# Reshaping a nanobody against a putative transcriptional regulator

The target is a putative transcriptional regulator from Enterobacteriaceae, possibly just one domain of the protein. The site is a largely helical surface that mixes nonpolar side chains with a few charged ones.

Target sequence: MQREDVLGEALKLLELQGIANTTLEMVAERVDYPLDELRRFWPDKEAILYDALRYLSQQIDVWRRQLMLDETQTAEQKVAGTLSGVIGVR

The binder is a 122-residue nanobody, numbered sequentially along the chain rather than by an antibody scheme.

Starting sequence: QVQLVETGGGLVQAGGSLRLSCAASGNTSNIVKMGWYRQAPGKQRELVAAITPEGETNYADSVQGRFTISRDNAKNAVYLQMNSLTPEDTAVYFCNAIELKSIITLRTTDYWGQGTQVTVSS

This is the structural model for those sequences.
């Protein structure tokens, strides 16, 4: 189980149902990982949210650079969260 | 949600100048980049210039130093000043805007104008 995969799933939960309705247990269930083991890395919801938001900030910075280089994909594309393609190519 | 209308195209002599305008209307609050692309007959559409709401710009090598992209946030408009035009700049020029749909997944949607013809005669 990769750290980034856990943080990504936490972010998806935040988007779906917001901060108030997201729990560490829900993240553990979503990644199919024991809650007690998850708490070794993130003891509470606030800890995982800080790391998830830092991870998102790094992904946004990478994405902004790719956006200016015309290397991003249009939104008609994948729901899997993967950035790819060249904008405006026909 | 977003409509783009280009104006300012036309016929111009080599060495001349044109200024293209693109007006954006609709819900423009999540536009993260606007730009100009061009497509000559039989060629692929290519990036000419792009600008962010913060004013960061990028240019194709073939137009660097001759073309300037700018933005008027009050009018929701972008402009392309084209100087020292050559017949190789002849193309349909398209305004493009990119809307960010999800900050979590970085999913985007493109909007395109209908295009404006620029013809540079020798």
């Amino acid at each position: 189980m990769q750290r980034e995969d856990v943080l990504g799933e936490a972010l998806k939960l935040l988007e779906l149902q917001g901060i108030a309705n997201t729990t560490l247990e829900m993240v553990a269930e979503r990644v199919d990982y024991p809650l007690d083991e998850l708490r070794r890395f993130w003891p509470d919801k606030e800890a995982i949210l800080y790391d998830a938001l830092r991870y998102l900030s790094q992904q946004i910075d990478v994405w902004r650079r790719q956006l200016m280089l015309d290397e991003t994909q249009t939104a008609e594309q994948k729901v899997a969260g993967t950035l790819s393609g060249v904008i405006g190519v026909r | 949600q977003v409509q783009l209308v280009e104006t300012g195209g036309g016929l111009v002599q080599a060495g001349g100048s044109l200024r293209l305008s693109c007006a954006a209307s609709g819900n423009t609050s999540n536009i993260v980049k606007m730009g100009w692309y061009r497509q000559a007959p039989g060629k692929q559409r290519e990036l000419v210039a792009a600008i962010t709401p913060e004013g960061e710009t990028n240019y194709a090598d073939s137009v660097q130093g001759r073309f300037t992209i700018s933005r008027d946030n009050a009018k929701n408009a972008v402009y392309l000043q084209m100087n020292s035009l050559t017949p190789e700049d002849t193309a349909v020029y398209f305004c493009n805007a990119i809307e960010l749909k999800s900050i979590i997944t970085l999913r985007t949607t493109d909007y395109w104008g209908q295009g404006t013809q620029v013809t540079v005669s020798s």

All structures and effects on binding here are a model's predictions, presumably reasonable guesses, and none is measured. Each mutant is made from, and compared with, the best design so far, the incumbent. The first incumbent is the starting nanobody, which cannot be placed on the target with confidence.

## T to S at position 52, I to F at 104, R to K at 107

With S52 in CDR2 and F104 and K107 in CDR3, the mutant scores below the incumbent. The substitutions keep a hydroxyl, a hydrophobic group and a positive charge, respectively. Neither design docks reliably, so no contact explains the difference.

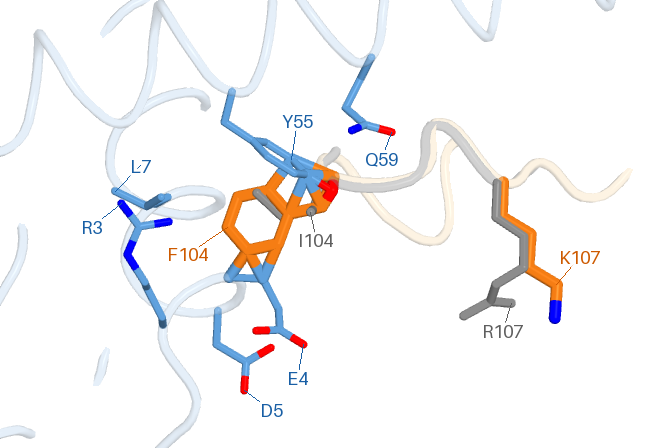
Substitutions at 104 and 107 near target L7, Y55 and Q59, with the old binder overlaid on the new pose, old side chains gray, new ones orange and target residues blue. Here and below, any dashes link polar atoms that lie close in one sampled model; the text counts only contacts that most of the models share.

## S to G at position 102

Glycine at this CDR3 position lowers predicted affinity. Removing the side chain gives the backbone more freedom, but the binder's placement stays uncertain and the cause is unclear.

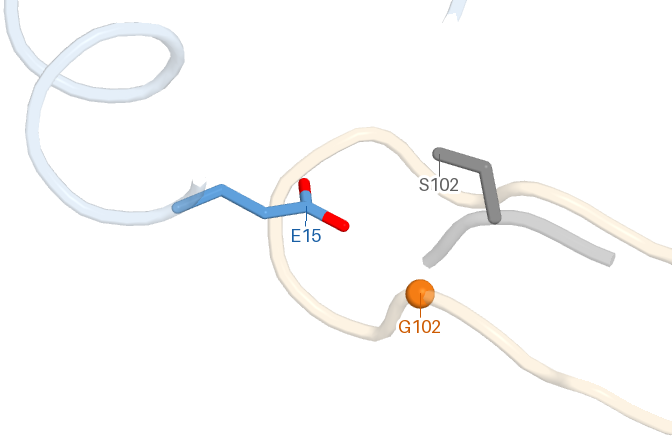
S to G at position 102, beside target E15.

## I to E at position 104, L to I at 106, R to I at 107

Together, E104, I106 and I107 are predicted to destabilize the complex. CDR3 gains an acid and loses a base, and there is still no dependable pose in which to separate the effects.

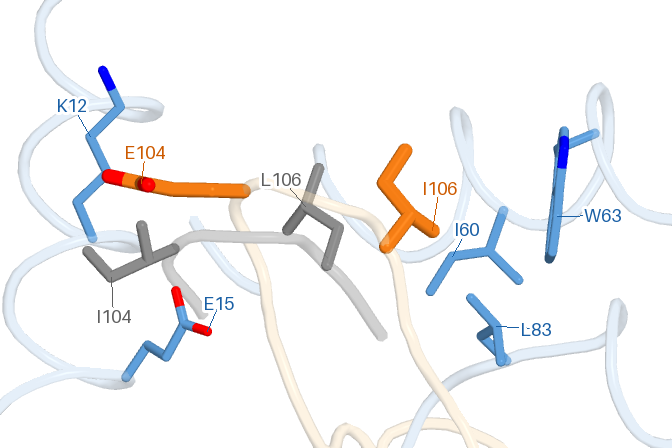
Substitutions at 104 and 106 near target K12, E15, I60 and W63, with the old binder overlaid on the new pose.

## L to T at position 106

Predicted affinity falls with threonine here in CDR3. A shorter, more polar side chain offers less surface to bury, which may matter, though neither design has a pose firm enough to show it.

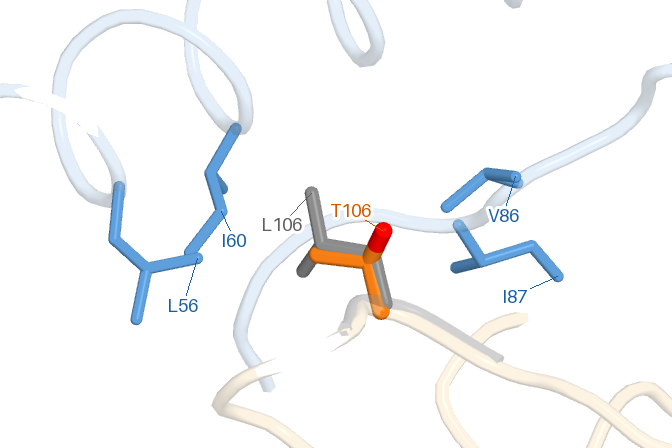
L to T at position 106 near target L56 and I60, with the old binder overlaid on the new pose.

## T to L at position 57, N to V at 58, L to F at 100

The mutant with L57 and V58 in CDR2 and F100 in CDR3 scores below the incumbent. It adds nonpolar surface, yet the nanobody still finds no definite place on the target.

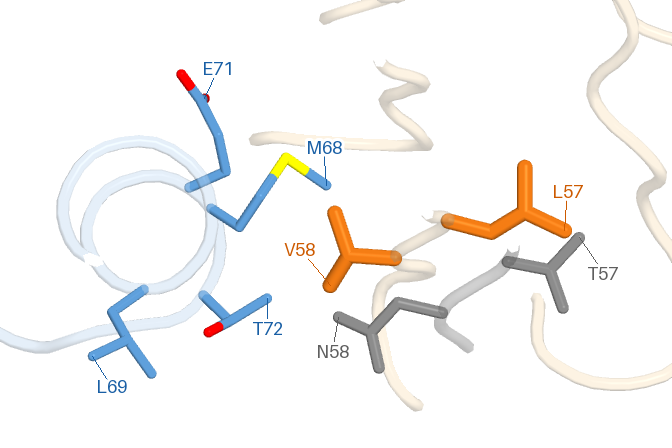
Substitutions at 57 and 58, near target M68, L69, E71 and T72.

## I to V at position 98, L to R at 100, T to P at 108

Putting V98, R100 and P108 into CDR3 lowers predicted affinity. The loop loses a methylene, gains a charge and takes on a backbone constraint. Docking remains unresolved, and the starting sequence stays the incumbent.

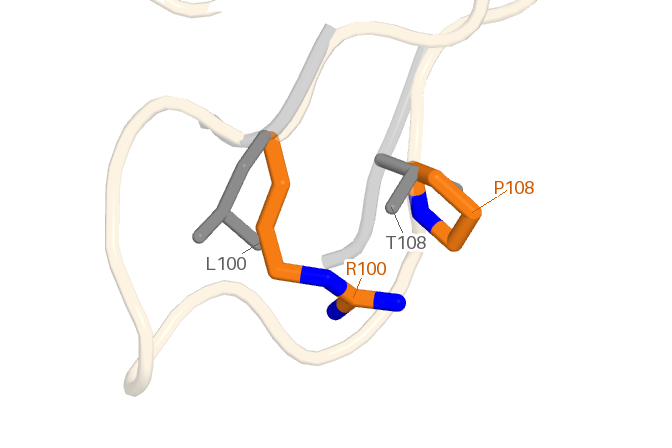
Substitutions at 100 and 108, with the old binder overlaid on the new pose and no target residue close enough to draw.

## I to F at position 104, T to E at 109, D to N at 110

With F104, E109 and N110 in CDR3, predicted affinity rises sharply, and this mutant becomes the incumbent. The nanobody now has a well-defined pose, in which F104 rests against target L14 and E15. A broad aromatic ring plausibly suits the leucine and the aliphatic stem of the glutamate.

Binder E109 and N110 make no consistent contact with the target, though they could influence the loop's shape. This mutant cannot apportion the credit, and F104 was also present in the first mutant, where it did not yield a settled pose.

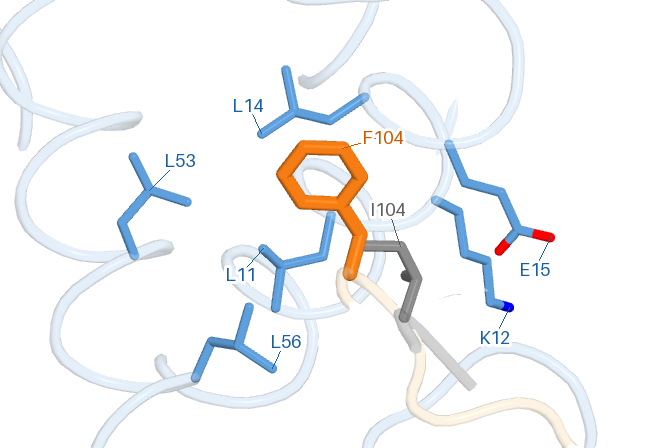
I to F at position 104, among target L11, L14, E15 and L53.

## L to V at position 106

Valine in this CDR3 position is predicted to destabilize the complex severely. The incumbent's L106 nestles among target L56, Q59, I60 and W63, and with valine the pose becomes unreliable. Presumably the shorter, β-branched side chain cannot fill this mostly hydrophobic patch, which would also fit the earlier result with threonine.

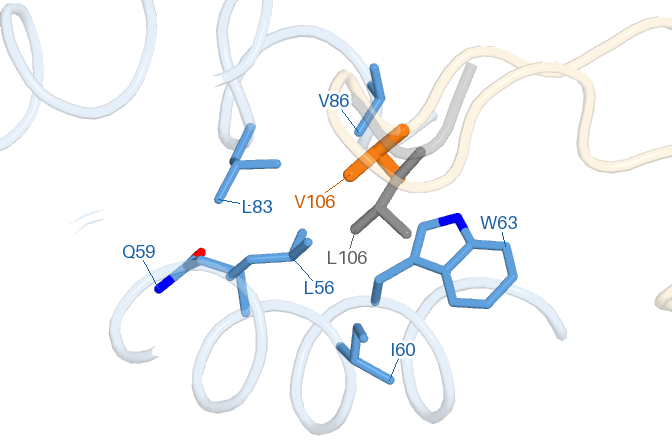
L to V at position 106 near target L56, Q59, I60 and W63, with the mutant overlaid on the incumbent's pose.

## T to G at position 108

The G108 mutant scores below the incumbent. In CDR3, T108 lies against target W63, whereas glycine makes a main-chain hydrogen bond with target R90 in a shifted pose. Binder A50 now reaches target M68, binder I98 reaches target V89, and binder L106 gains a backbone hydrogen bond to W63. These additions do not explain a decline, so the lost threonine packing or a looser loop may outweigh them.

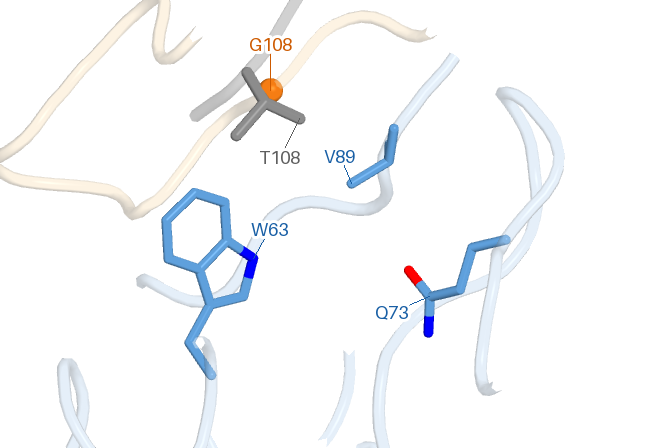
T to G at position 108, near target W63, Q73 and V89.

## N to K at position 58, T to S at 105, L to F at 106

Predicted affinity falls steeply with K58 in CDR2 and S105 and F106 in CDR3. All three replace interface residues. Binder N58 hydrogen-bonds to the backbone of target M68, binder T105 touches target K12 and hydrogen-bonds to E15, and binder L106 fills its hydrophobic patch. The mutant has no trustworthy pose, and the lost amide, the missing methyl or the bulkier ring could each be responsible.

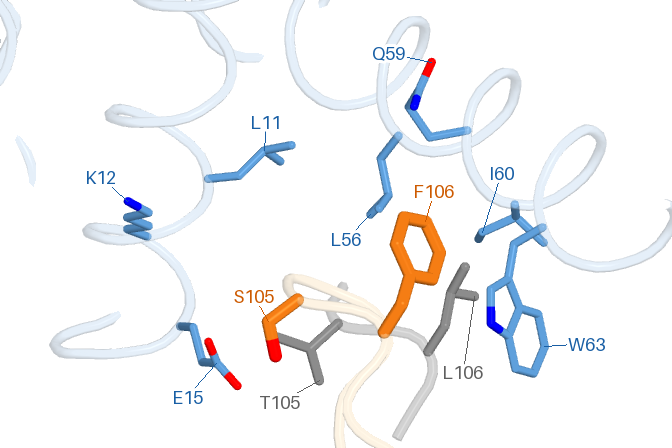
Substitutions at 105 and 106, near target K12, E15, L56, I60 and W63.

## V to W at position 32

Tryptophan here in CDR1 scores far below the incumbent. Binder V32 fits against target W63 and L67, and the mutant no longer docks convincingly. An indole is probably too large for the space the valine occupies.

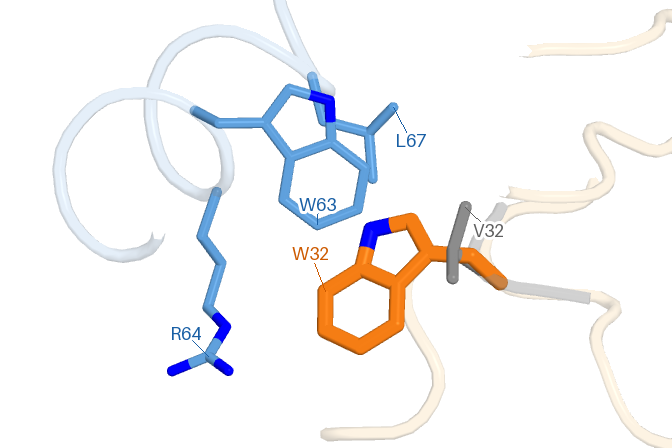
V to W at position 32 near target W63, R64 and L67, with the mutant overlaid on the incumbent's pose.

## K to R at position 33, M to V at 34, S to G at 102

R33 and V34 in CDR1, with G102 in CDR3, are predicted to stabilize the complex, and all three are carried forward. Binder K33 touched target L67 and M68 and hydrogen-bonded to the L67 backbone, while R33 keeps only the M68 packing. Position 34 has no regular target contact either way. G102 gives up the serine's hydrogen bond to target E15 and merely grazes it.

The pose shifts, bringing binder L47 onto target D70, and binder A50 and N58 onto target M68. Meanwhile binder I103 leaves target I60, and E15 loses a hydrogen bond from binder T105 and a salt bridge from binder R107. Better seating around M68 may compensate, but no single substitution can be credited. G102 alone lowered predicted affinity in the starting sequence, so context may matter.

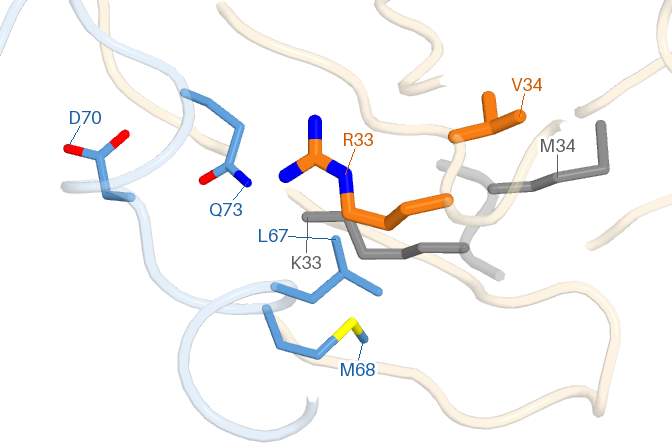
Substitutions at 33 and 34, near target L67, M68, D70 and Q73.

## R to G at position 33, I to S at 103, T to L at 105

The mutant with G33 in CDR1 and S103 and L105 in CDR3 scores far below the incumbent and has no clear pose. Glycine removes the side chain that covered target M68. Binder I103 and T105 both made backbone hydrogen bonds with target E15, and T105 also lay against K12. Both are β-branched, so replacing them might disturb the loop geometry, though the three effects cannot be separated.

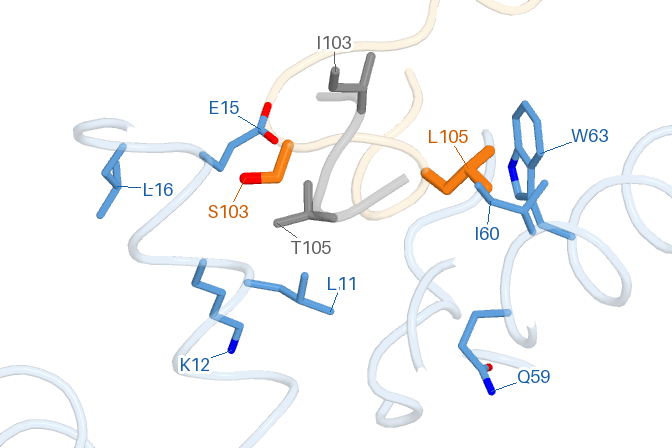
Substitutions at 103 and 105 near target K12, E15 and I60, with the mutant overlaid on the incumbent's pose.

## V to P at position 32, N to I at 58, N to S at 96

Across the three CDRs, P32, I58 and S96 are predicted to destabilize the complex markedly. Proline keeps the valine's contact with target W63 but loses L67. Isoleucine still touches target M68, but has no amide to hydrogen-bond with its backbone. Position 96 has no persistent target contact in either design. As the pose moves, binder L47 and A50 leave target D70 and M68, suggesting that this end of the interface has loosened.

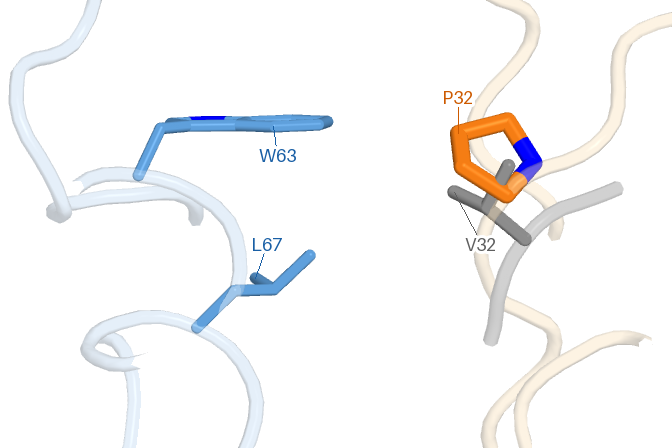
V to P at position 32, beside target W63 and L67.

## F to I at position 104

Restoring the original CDR3 isoleucine makes predicted affinity fall sharply. In the incumbent, F104 sits among target L11, L14, E15 and L53 and makes a backbone hydrogen bond with E15. With isoleucine, the nanobody's placement is again uncertain. This single substitution shows that the incumbent depends on the phenylalanine, probably because its ring spans the leucine cluster as a smaller branched side chain cannot.

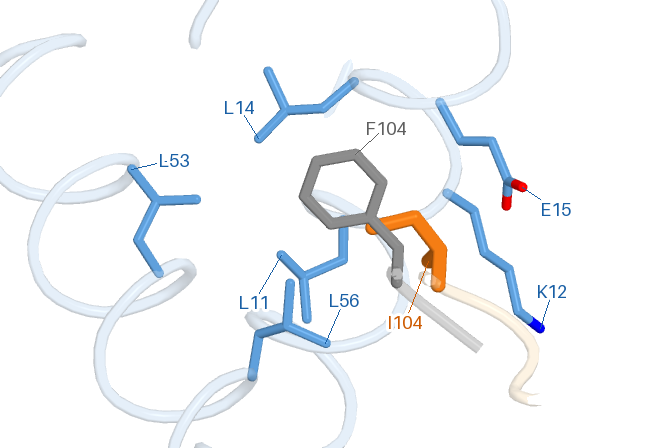
F to I at position 104, among target L11, L14, E15 and L53.

## F to R at position 104, T to S at 105, T to G at 108

With R104, S105 and G108 in CDR3, the mutant scores far below the incumbent and loses its defined pose. Arginine puts a charge where the ring met the target's leucines, serine removes a methyl near target K12 and E15, and glycine removes the side chain on target W63. Losing the ring could be enough, judging by the isoleucine mutant, but the others may contribute.

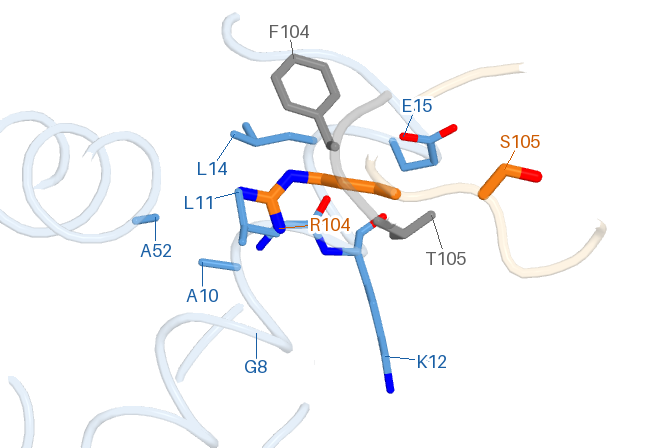
Substitutions at 104 and 105 near target L11, K12, L14 and E15, with the mutant overlaid on the incumbent's pose.

## R to G at position 107

Predicted affinity falls with glycine at this CDR3 position. Binder R107 has no lasting target contact in the incumbent, and G107 only brushes target G88 and R90. The pose shifts and binder L47 leaves target D70, so the cost may be indirect, perhaps through a more flexible loop.

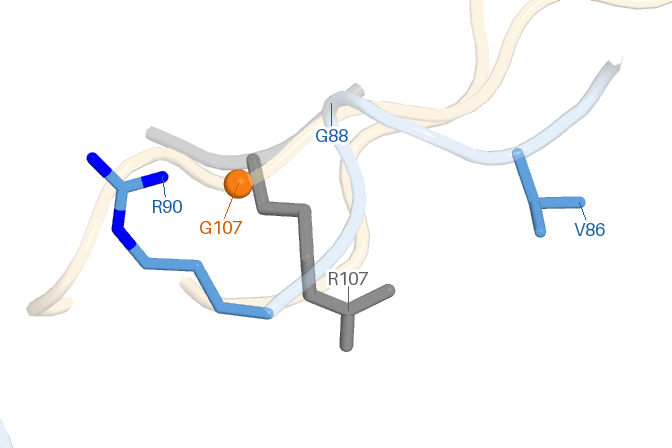
R to G at position 107, near target V86, G88 and R90.

## K to L at position 101

Leucine here in CDR3 leaves predicted affinity essentially unchanged, and the incumbent keeps its lysine. Although the pose moves, either side chain only skims target E15, which may be why the charge makes so little difference.

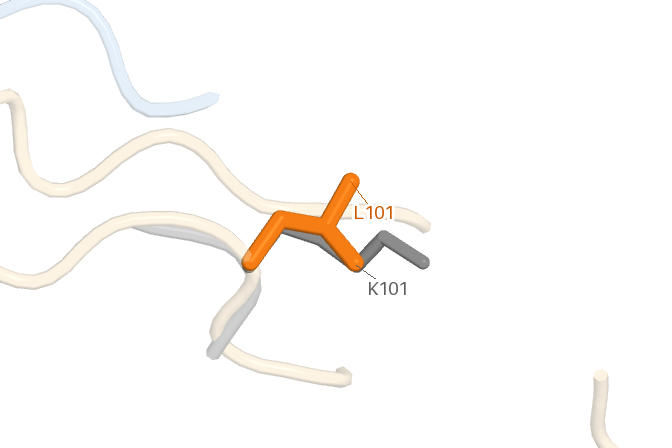
K to L at position 101, with no target residue close enough to draw.

## T to N at position 52

Asparagine in this CDR2 position scores above the incumbent and is kept. Both threonine and asparagine lie against target M68, so the contacts do not account for the gain. The amide may fit better beside the methionine or help organize the loop.

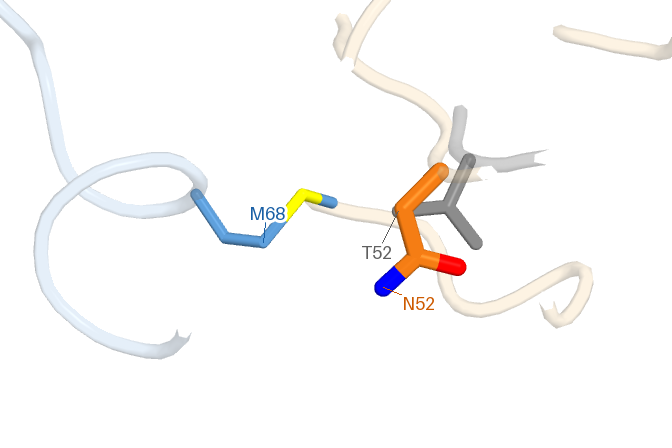
T to N at position 52, beside target M68.

## What this target wants from a binder

The N52 mutant is the best design overall, scoring far above the start with a confidently predicted interface. It carries R33, V34, N52, G102, F104, E109 and N110.

Final sequence: QVQLVETGGGLVQAGGSLRLSCAASGNTSNIVRVGWYRQAPGKQRELVAAINPEGETNYADSVQGRFTISRDNAKNAVYLQMNSLTPEDTAVYFCNAIELKGIFTLRTENYWGQGTQVTVSS

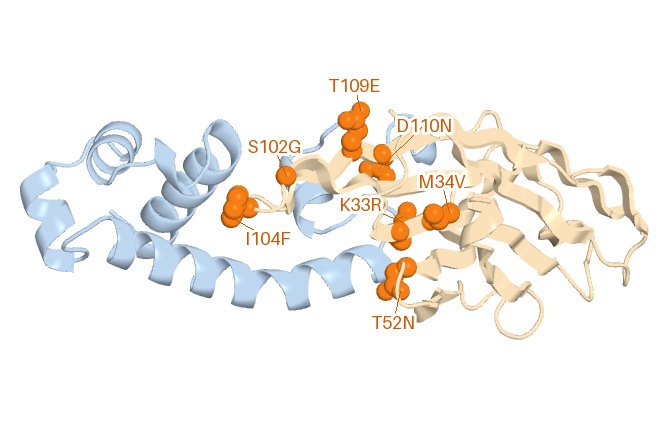
The final complex, with the target pale blue, the binder pale orange and side chains that differ from the start as orange spheres.

The predictions favor two hydrophobic anchors in CDR3: phenylalanine at 104 against target L11, L14 and L53, and leucine at 106 against target L56, I60 and W63. Single substitutions support both. Alongside them, binder residues 103 to 105 make backbone hydrogen bonds with target E15. Keeping I103 and T105 looks prudent, although neither was changed alone.

Around target W63 and L67, the predictions favor a compact valine at binder position 32, with binder L100 and I98 adding nonpolar cover. Target M68 is surrounded by binder R33, A50, N52 and N58. Asparagine is preferred to threonine at 52, and in the final model R33 and N58 hydrogen-bond to the backbones of target L67 and M68, respectively. From the framework, binder Y37 and L47 meet target V89 and D70.

The predictions argue against smaller side chains at binder positions 104 and 106, a bulky one at 32, and glycine at 107 or 108, while 101 tolerates either lysine or leucine. What they favor is nonpolar side chains sized to each patch, flanked by hydrogen bonds that involve the backbone.